Antibody Fv edits against an EAL domain-containing protein

Target, an EAL domain-containing protein from Diaphorobacter sp. LR2014-1: MSPHCEQAFPDGGRLASEQVRNRAEMERDLGEALRRRQFLLHYQPQFCLQTGSMKGVEALIRWQHPYRGMVPPGDFIKIAEEGDLIHQIGDWVLLEAARQARKWINMGRNIKVLLP

Starting antibody Fv: VH: QVQLVQSGAEVKKPGASVKVSCKASGYTRGKNLISWVRQAPGQGIEWMGWIFLRSGLTNYAQKVQGRVTMTTDRSTSTAYMDLRSLRSDDTAVYYCARRDLDYDDLGTLEVIADVWGQGTTVTVSS VL: DVVMTQSPLSLPVTLGQPASISCRSSQSVLDDDEDTDLNWFQQRPGQSPRRLIYKISNRDSGVPDRFSGSGSGTDFTLKISRVEAEDVGFYYCMQDDNFIQTFGGGTKVEIK

Computed backbone of the complex, before any changes:
């Protein structure tokens, strides 16, 4: 170990190193999330303020991590955007939302799915 | 009519790898999904997986999970299927099919065109 | 795991006569999780597969109107109202679930 690696930033350096390690761990976990089927969609009703009628439901991505629990989109979307993963996640969202819309139609429910 | 162009026939030994290419000609609107299937001599059709041309999102059949890698080259509109650790029972004609997707007003996806390649014969023998 | 079972396996037909091919899925589509996207494919000798019918009964572009599809639940049928010589080959049903394709075993149509 270089003696200069630890001298300048005793507590601040340790906190920054933990944040970097936590982000690196999240980035690695995010890279596996699609393969491990850890994403799901929640659907939020949307209403037209002018008519008061329901426009449909908006599909919202959620990451169900096995140990971290439900990871907020704000915590992982920026990580995904820094690489190519956001494009794959986007296509997964479109596929899953379309599958859910088809399922509702097959049940006789006309629920419009609004994509982000 | 549009037809996908696949790479030529391959003869391989067991344990080797093969990489089959599938070039889409013509442009379509919306999302394009490349599906890979194979057909062993005298047998039916077996799905191997799909890949989105633009994003590279994949889904593989469990039977070939771990031995297959599907990739795309967006600049040439070409998809690739790499099958490793070949066995004699991998001998088949390999097909790619482009499935052109479109959305309706309710947000469902429709396969509006289903365009196939000519097939690539892969023979695995000692 | 869905299994698509076709019958008959071999279908000799007389030119100009009707033909009917059955396909049965091993699981009902009445559960909310299943997609009813049932398709029919034709594979002429030495050629790649070609989609004929999608979503049970819709003909794909360029498919002659002598081909029709029907069915619901677990039982589906492809009909050819008047068989022509060019209809010789294999026919496959295929269930599409989130673009995962499960093909039936095929039916060979040949002229007797």
């Amino acid at each position: 170990m270089s003696p200069h690696c630890e001298q300048a930033f005793p507590d601040g350096g340790r906190l920054a190193s933990e944040q970097v390690r936590n982000r690196a761990e999240m980035e690695r976990d995010l890279g596996e999330a699609l393969r491990r089927r850890q994403f799901l969609l929640h659907y939020q009703p949307q209403f037209c303020l002018q008519t008061g009628s329901m426009k449909g439901v908006e599909a919202l991505i959620r990451w169900q991590h096995p140990y971290r629990g439900m990871v907020p989109p704000g915590d992982f979307i920026k990580i995904a955007e820094e690489g190519d993963l956001i494009h794959q996640i986007g296509d997964w969202v479109l596929l899953e939302a379309a599958r859910q819309a088809r399922k509702w139609i097959n049940m006789g429910r006309n629920i419009k799915v609004l994509l982000p | 009519q549009v037809q996908l162009v696949q790479s030529g026939a391959e003869v391989k030994k067991p344990g080797a790898s093969v990489k089959v290419s599938c070039k889409a000609s013509g442009y379509t609107r919306g999302k394009n999904l490349i599906s890979w299937v194979r057909q062993a001599p005298g047998q039916g059709i077996e799905w191997m997986g799909w890949i989105f041309l633009r994003s590279g999102l994949t889904n593989y059949a469990q039977k070939v999970q771990g031995r297959v890698t599907m990739t795309t080259d967006r600049s040439t509109s070409t998809a690739y299927m790499d099958l490793r650790s070949l066995r004699s029972d991998d001998t088949a004609v390999y097909y790619c099919a482009r499935r052109d997707l479109d959305y309706d007003d309710l947000g469902t996806l429709e396969v509006i065109a289903d365009v196939w390649g000519q097939g690539t014969t892969v023979t695995v023998s000692s | 795991d869905v299994v698509m079972t076709q019958s008959p396996l071999s279908l000799p037909v007389t030119l100009g006569q009707p033909a009917s091919i059955s396909c049965r899925s091993s699981q009902s589509v009445l559960d909310d999780d299943e997609d009813t996207d049932l398709n029919w494919f034709q594979q002429r000798p030495g050629q790649s597969p070609r989609r004929l019918i999608y979503k049970i009964s819709n003909r794909d572009s360029g498919v002659p109107d002598r081909f029709s599809g029907s069915g619901s639940g677990t039982d589906f049928t492809l009909k050819i109202s008047r068989v022509e010589a060019e209809d010789v080959g294999f026919y496959y049903c295929m269930q599409d679930d989130n673009f995962i394709q499960t093909f039936g075993g095929g039916t060979k149509v040949e002229i007797k």

The site is mostly helical, with a hydrophobic patch (Leu94, Leu95, Ala98) between Asp91 and the basic Arg99 and Arg102. Target residues have no prefix, while H: and L: mark the binder's heavy and light chains, each numbered sequentially. The structures here are computed, so every effect on binding is a prediction rather than a measurement. Each design is compared with the parent sequence, the best so far.

Design 1. Do H:Phe52→Pro and H:Leu109→Phe give the target a stronger partner than the parent sequence?

Result: No, a far weaker one is predicted. In the parent, H:Phe52 in CDR-H2 lies against Asp91 and Leu95, and H:Leu109 in CDR-H3 meets Ala98. The variant cannot be placed reliably. Proline may distort its loop, or phenylalanine may crowd the helix.

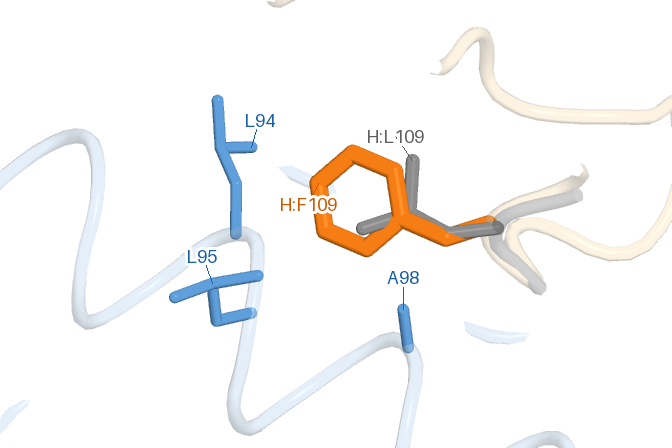
H:Leu109→Phe near Leu94, Leu95 and Ala98, overlaid on the parent's pose, with the old side chain gray, the new one orange and target residues blue. Each close-up shows one of several predicted models, with close polar atoms joined by dashes; the text goes by what most predictions agree on, which may be fewer bonds.

Design 2. Do H:Leu106→Tyr and H:Thr108→Val weaken or strengthen the binder's grip?

Result: They strengthen the predicted grip. In CDR-H3, leucine touches only Ile105, whereas tyrosine also reaches Asn110 and Lys112 and forms a backbone-to-backbone hydrogen bond with Val113. Valine gives up threonine's hydrogen bond to Arg102 but stays against it and Ala101. Elsewhere, L:Asp35 gains contact with Asn106. Broader packing may explain the gain, though neither edit is tested alone. Both enter the parent sequence.

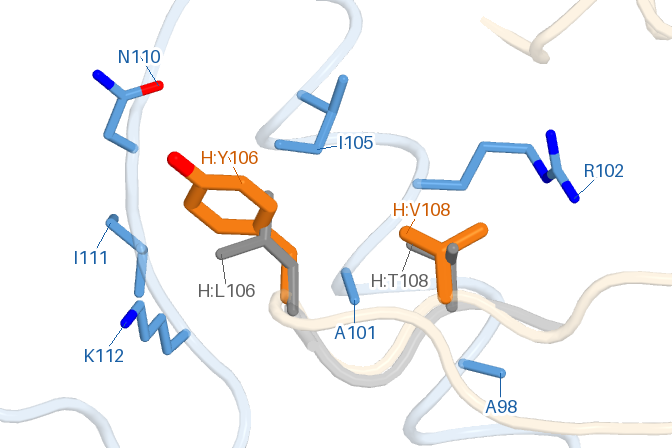
H:Leu106→Tyr and H:Thr108→Val beside Ala101, Arg102, Ile105, Asn110 and Lys112.

Design 3. For binding, is the variant with L:Asp35→Tyr and L:Asp37→Glu an upgrade or a downgrade?

Result: Neither; it is a predicted sideways move, and the parent stays. In CDR-L1, L:Asp35 has a salt bridge to Arg102 and a hydrogen bond to Asn106, and tyrosine keeps neither. L:Glu37 forms a bridge to Arg102 that the shorter aspartate lacks, perhaps offsetting the loss.

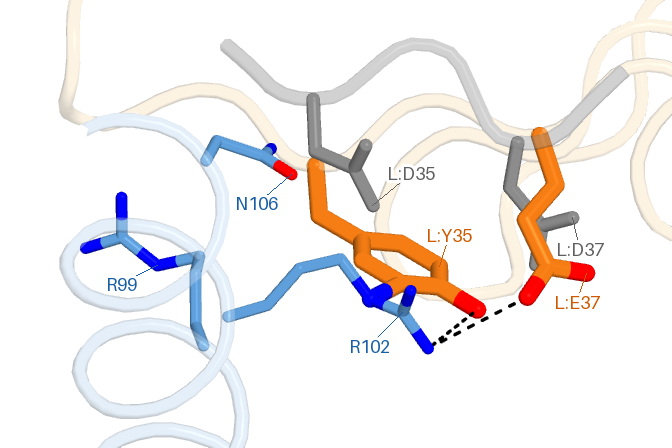
L:Asp35→Tyr and L:Asp37→Glu beside Arg99, Arg102 and Asn106.

Design 4. Is binding preserved, improved or reduced following H:Tyr106→Phe and H:Gly107→Gln?

Result: Predicted binding is reduced. Phenylalanine holds none of tyrosine's contacts, including the backbone bond to Val113. Glycine only grazes Ala97, Ala98, Ala101 and Val113, while glutamine rests against Lys112. A side chain added in that tight space may displace the loop, so the missing hydroxyl need not be the cause.

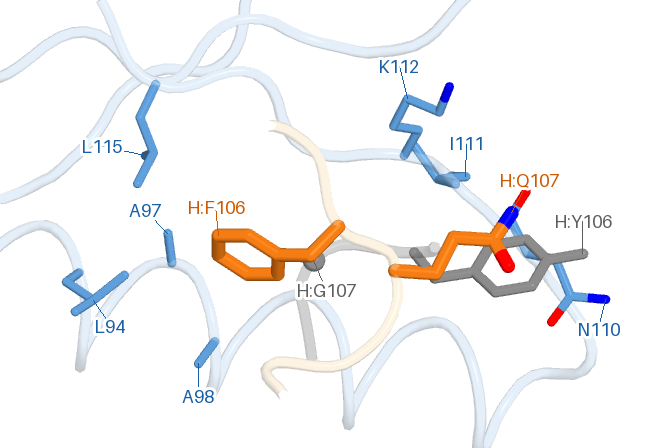
H:Tyr106→Phe and H:Gly107→Gln near Ala97, Ala98, Asn110 and Lys112.

Design 5. Is the variant with H:Ser55→Arg and L:Asp35→Tyr a gain, a loss or neutral for binding?

Result: A large predicted loss, with no dependable pose. The small H:Ser55 in CDR-H2 fits against His87 and hydrogen-bonds to Gln88 and Asp91, and arginine may be too bulky there. The light-chain edit removes a partner for Arg102 and Asn106, this time without L:Glu37 to compensate.

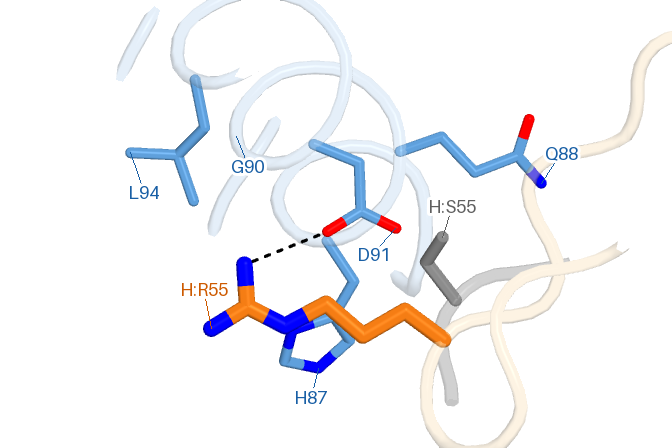
H:Ser55→Arg beside His87, Gln88 and Asp91.

Design 6. Are H:Asn32→Gln and L:Phe99→Tyr expected to enhance or reduce affinity?

Result: They are expected to enhance it. In CDR-L3, phenylalanine meets only Leu95. Tyrosine keeps that contact, adds Glu96 and Arg99, and hydrogen-bonds to both the side chain and backbone of Glu96. Packing of H:Ser55 against Asp91 and of L:Asp35 against Asn106 is lost. The new hydroxyl plausibly helps, since neither residue at H:32 in CDR-H1 steadily touches the target, but an indirect effect there remains possible. Both edits join the parent sequence.

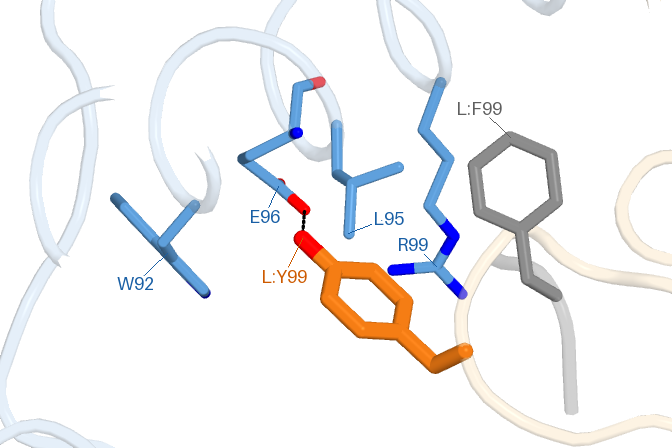
L:Phe99→Tyr beside Leu95, Glu96 and Arg99, with the earlier binder overlaid on the new pose.

Design 7. Do H:Tyr103→Thr and H:Leu109→Pro give the target a stronger partner?

Result: No, a weaker one is predicted. H:Tyr103 in CDR-H3 covers Leu94, Ala98 and Leu115, while threonine makes no lasting contact. Proline settles against Leu94 and Ala98, whereas leucine only brushes Leu95 and Ala98. That added packing may not repay the lost cover, or proline may strain the loop.

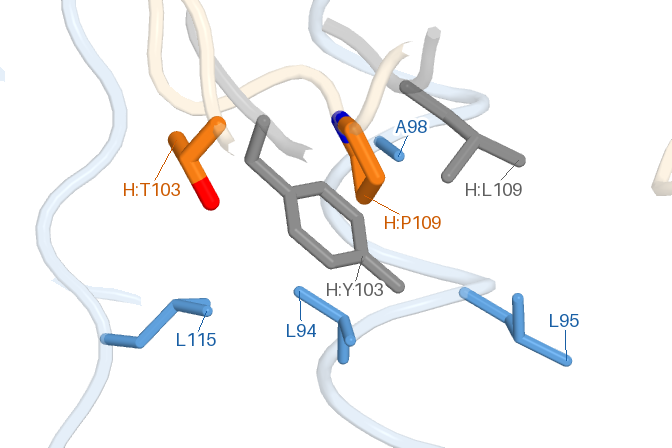
H:Tyr103→Thr and H:Leu109→Pro near Leu94, Leu95, Ala98 and Leu115.

Design 8. Do H:Ser55→Ala and H:Tyr106→Trp weaken or strengthen the grip?

Result: They weaken the modelled grip. Tryptophan keeps tyrosine's contacts and adds Ile111. Alanine loses Gln88 and, lacking a hydroxyl, bonds to Asp91 through its backbone. H:Arg54 takes over the Asp91 salt bridge from H:Lys31, and H:Leu57 also loses Gln88. This rearrangement may cost more than the larger ring offers.

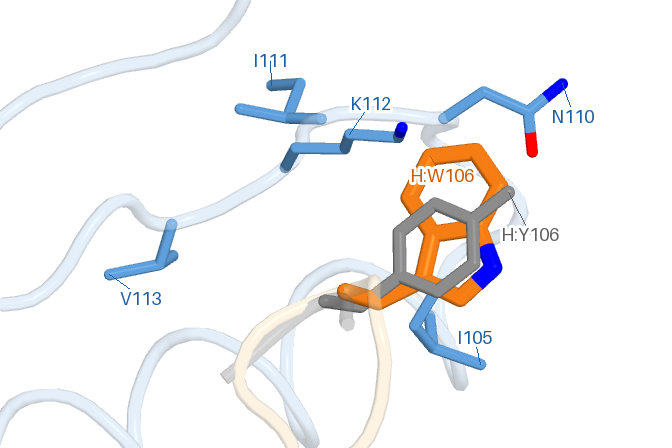
H:Tyr106→Trp beside Ile105, Asn110, Ile111 and Lys112.

Design 9. Is the variant with H:Tyr106→Lys and L:Asp97→Pro an upgrade or a downgrade?

Result: A predicted downgrade. Lysine loses tyrosine's hold on Ile105 and the adjoining loop, possibly because Lys112 repels it. In CDR-L3, aspartate only skims Arg99, and proline makes no stable contact. The pose shifts and H:Val108 leaves Ala101 and Arg102, so the effects extend beyond the edited positions.

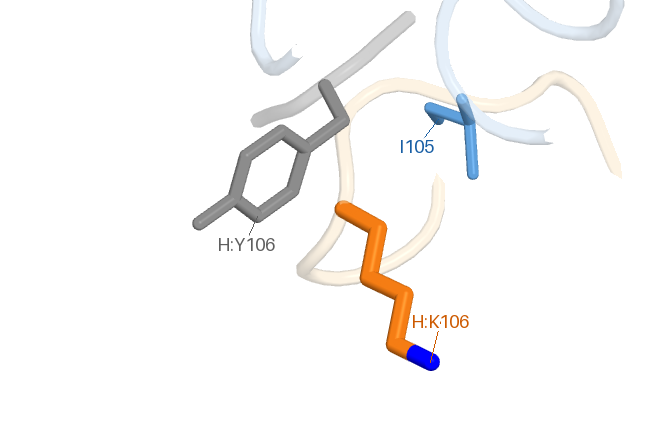
H:Tyr106→Lys near Ile105, with the parent overlaid on the new pose.

Design 10. Is binding preserved, improved or reduced following H:Ser55→Arg and L:Thr36→Val?

Result: Predicted binding is greatly reduced. Arginine touches His87 and Asp91 but loses serine's contact with Gln88, and H:Arg54 again replaces H:Lys31 in the Asp91 salt bridge. In CDR-L1, valine lacks threonine's hydroxyl and loses both the hydrogen bond and the packing with Asn106. Either disruption could matter.

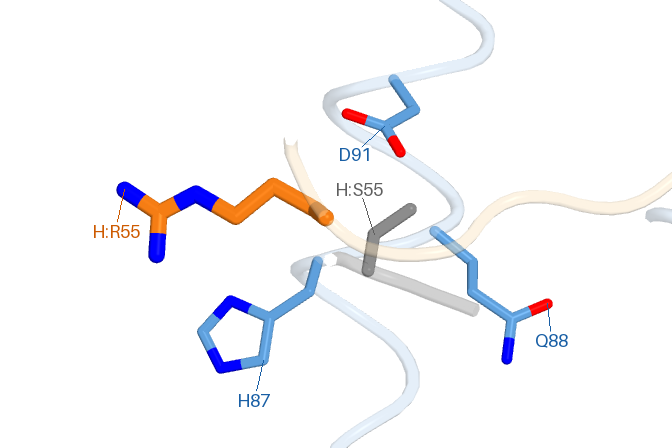
H:Ser55→Arg near His87, Gln88 and Asp91.

Design 11. Do H:Tyr103→Leu and H:Tyr106→Leu count as a gain, a loss or neutral?

Result: Neutral for predicted binding, so the parent stays. H:Leu103 keeps Leu94 but loses Ala98 and Leu115, while H:Leu109 gains Leu94. H:Leu106 loses Asn110 but retains Ile105, Lys112 and the backbone bond to Val113. That bond therefore does not require tyrosine, and a sizeable aliphatic side chain appears adequate at both positions in this background.

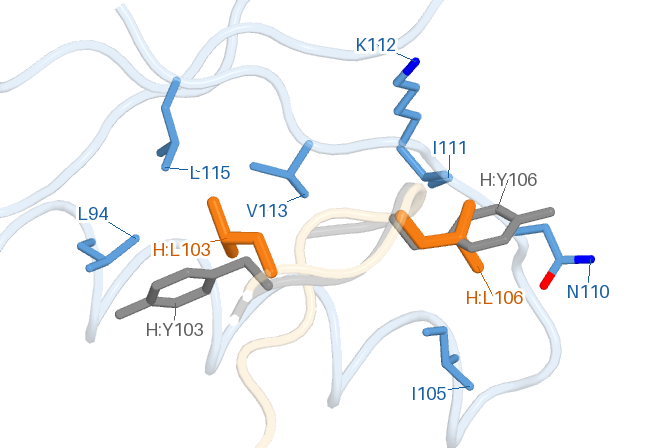
H:Tyr103→Leu and H:Tyr106→Leu near Leu94, Ile105, Lys112 and Leu115.

Design 12. Are H:Phe52→Arg and H:Leu109→Phe expected to enhance or reduce affinity?

Result: They are expected to reduce it sharply. Arginine puts a charge where a ring lies against Asp91 and Leu95, and phenylalanine adds bulk where leucine lightly meets Leu95 and Ala98. With no trustworthy pose, contacts cannot show which edit is responsible.

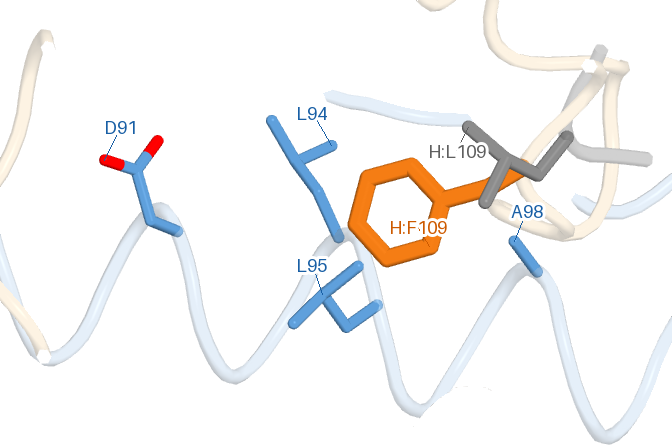
H:Leu109→Phe near Asp91, Leu94, Leu95 and Ala98, overlaid on the parent's pose.

Design 13. Do H:Leu57→Arg and H:Tyr106→His give the target a stronger partner?

Result: No, a much weaker one is predicted, and its placement is uncertain. H:Leu57 in CDR-H2 nestles among Leu34, Gln88, Asp91 and Trp92, a partly hydrophobic niche that may not suit a long, charged side chain. Histidine may also cover Ile105 and the target loop less well than tyrosine.

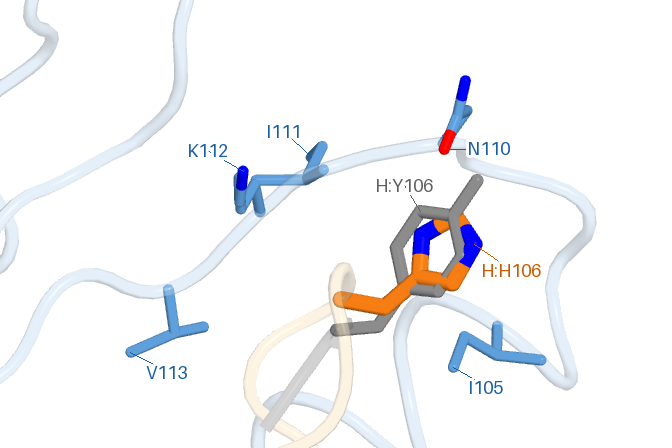
H:Tyr106→His beside Ile105, Asn110, Lys112 and Val113.

Design 14. Do H:Leu57→Asn and H:Tyr103→Gln weaken or strengthen the grip?

Result: They greatly weaken the predicted grip. Asparagine keeps Gln88 and hydrogen-bonds to Asp91 but loses Leu34 and Trp92. Glutamine keeps Leu115 but loses Leu94 and Ala98, and H:Trp50 parts from Leu95. The new polar bond seems a poor exchange for this much hydrophobic packing.

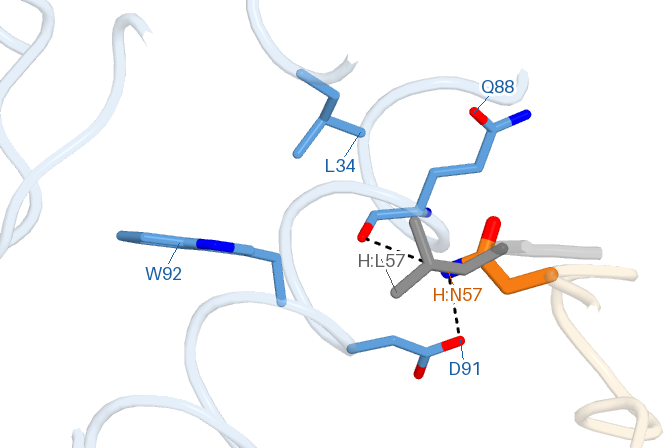
H:Leu57→Asn among Leu34, Gln88, Asp91 and Trp92.

Design 15. Is the variant with H:Phe52→Val and L:Tyr99→Trp an upgrade or a downgrade?

Result: A large predicted downgrade, with a different pose. Valine keeps Asp91 but no longer reaches Leu95. Tryptophan meets Leu94 instead of Leu95, Glu96 and Arg99, and tyrosine's hydrogen bonds disappear. Both positions thus let go of Leu95, which may be a cause or a consequence of the move.

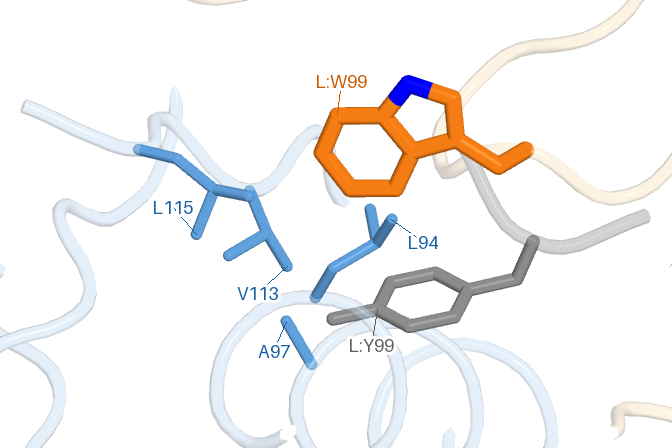
L:Tyr99→Trp near Leu94, Ala97, Val113 and Leu115, with the parent overlaid on the new pose.

Design 16. Is binding preserved, improved or reduced following H:Leu57→Asn and H:Leu109→Phe?

Result: Predicted binding is greatly reduced, and no reliable pose emerges. The edits remove the leucine beside Leu34 and Trp92 and add a ring near Leu95 and Ala98. Each also appears in another large loss, but never alone, so their shares remain unknown.

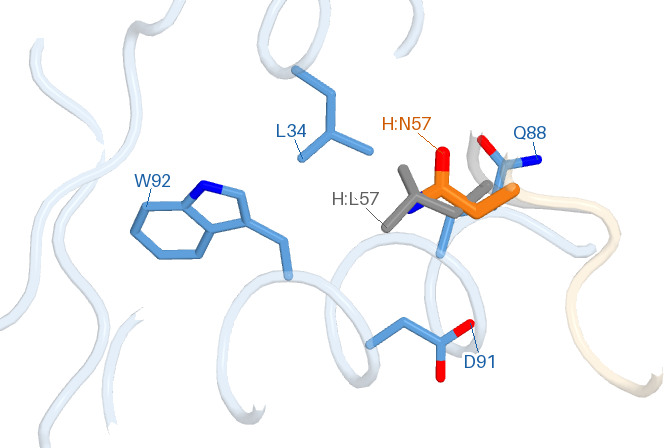
H:Leu57→Asn near Leu34, Gln88, Asp91 and Trp92.

The best overall is design 6, which carries H:Asn32→Gln, H:Leu106→Tyr, H:Thr108→Val and L:Phe99→Tyr. It has a confidently modelled interface and is predicted to bind better than the starting Fv.

Final sequence: VH: QVQLVQSGAEVKKPGASVKVSCKASGYTRGKQLISWVRQAPGQGIEWMGWIFLRSGLTNYAQKVQGRVTMTTDRSTSTAYMDLRSLRSDDTAVYYCARRDLDYDDYGVLEVIADVWGQGTTVTVSS VL: DVVMTQSPLSLPVTLGQPASISCRSSQSVLDDDEDTDLNWFQQRPGQSPRRLIYKISNRDSGVPDRFSGSGSGTDFTLKISRVEAEDVGFYYCMQDDNYIQTFGGGTKVEIK

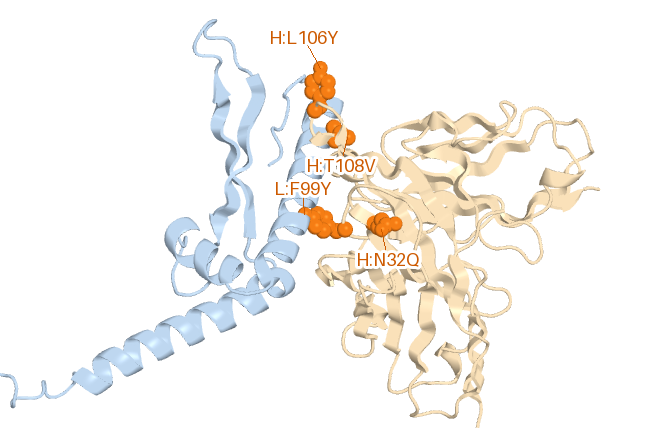
The whole final complex, with the target pale blue, the binder pale orange and side chains that differ from the start as orange spheres.

The predictions favor hydrophobic cover along the target helix: aromatic H:Trp50 and H:Phe52 on Leu95, H:Leu57 against Leu34 and Trp92, and tyrosine or leucine at H:103 over Leu94. Farther along, they favor tyrosine or leucine at H:106, with its backbone paired to Val113, alongside H:Val108 against Ala101 and Arg102. The favored polar contacts come from H:Lys31 and a small H:Ser55 at Asp91, L:Tyr99 at Glu96, L:Thr36 at Asn106 and L:Asn98 at Arg102.

The predictions disfavor arginine or alanine at H:55, loss of the ring at H:52, polar or charged replacements at H:57, and threonine or glutamine at H:103. They also argue against lysine at H:106 and extra bulk at H:107, H:109 or L:99. Because every design pairs two edits, these preferences for single positions remain inferences.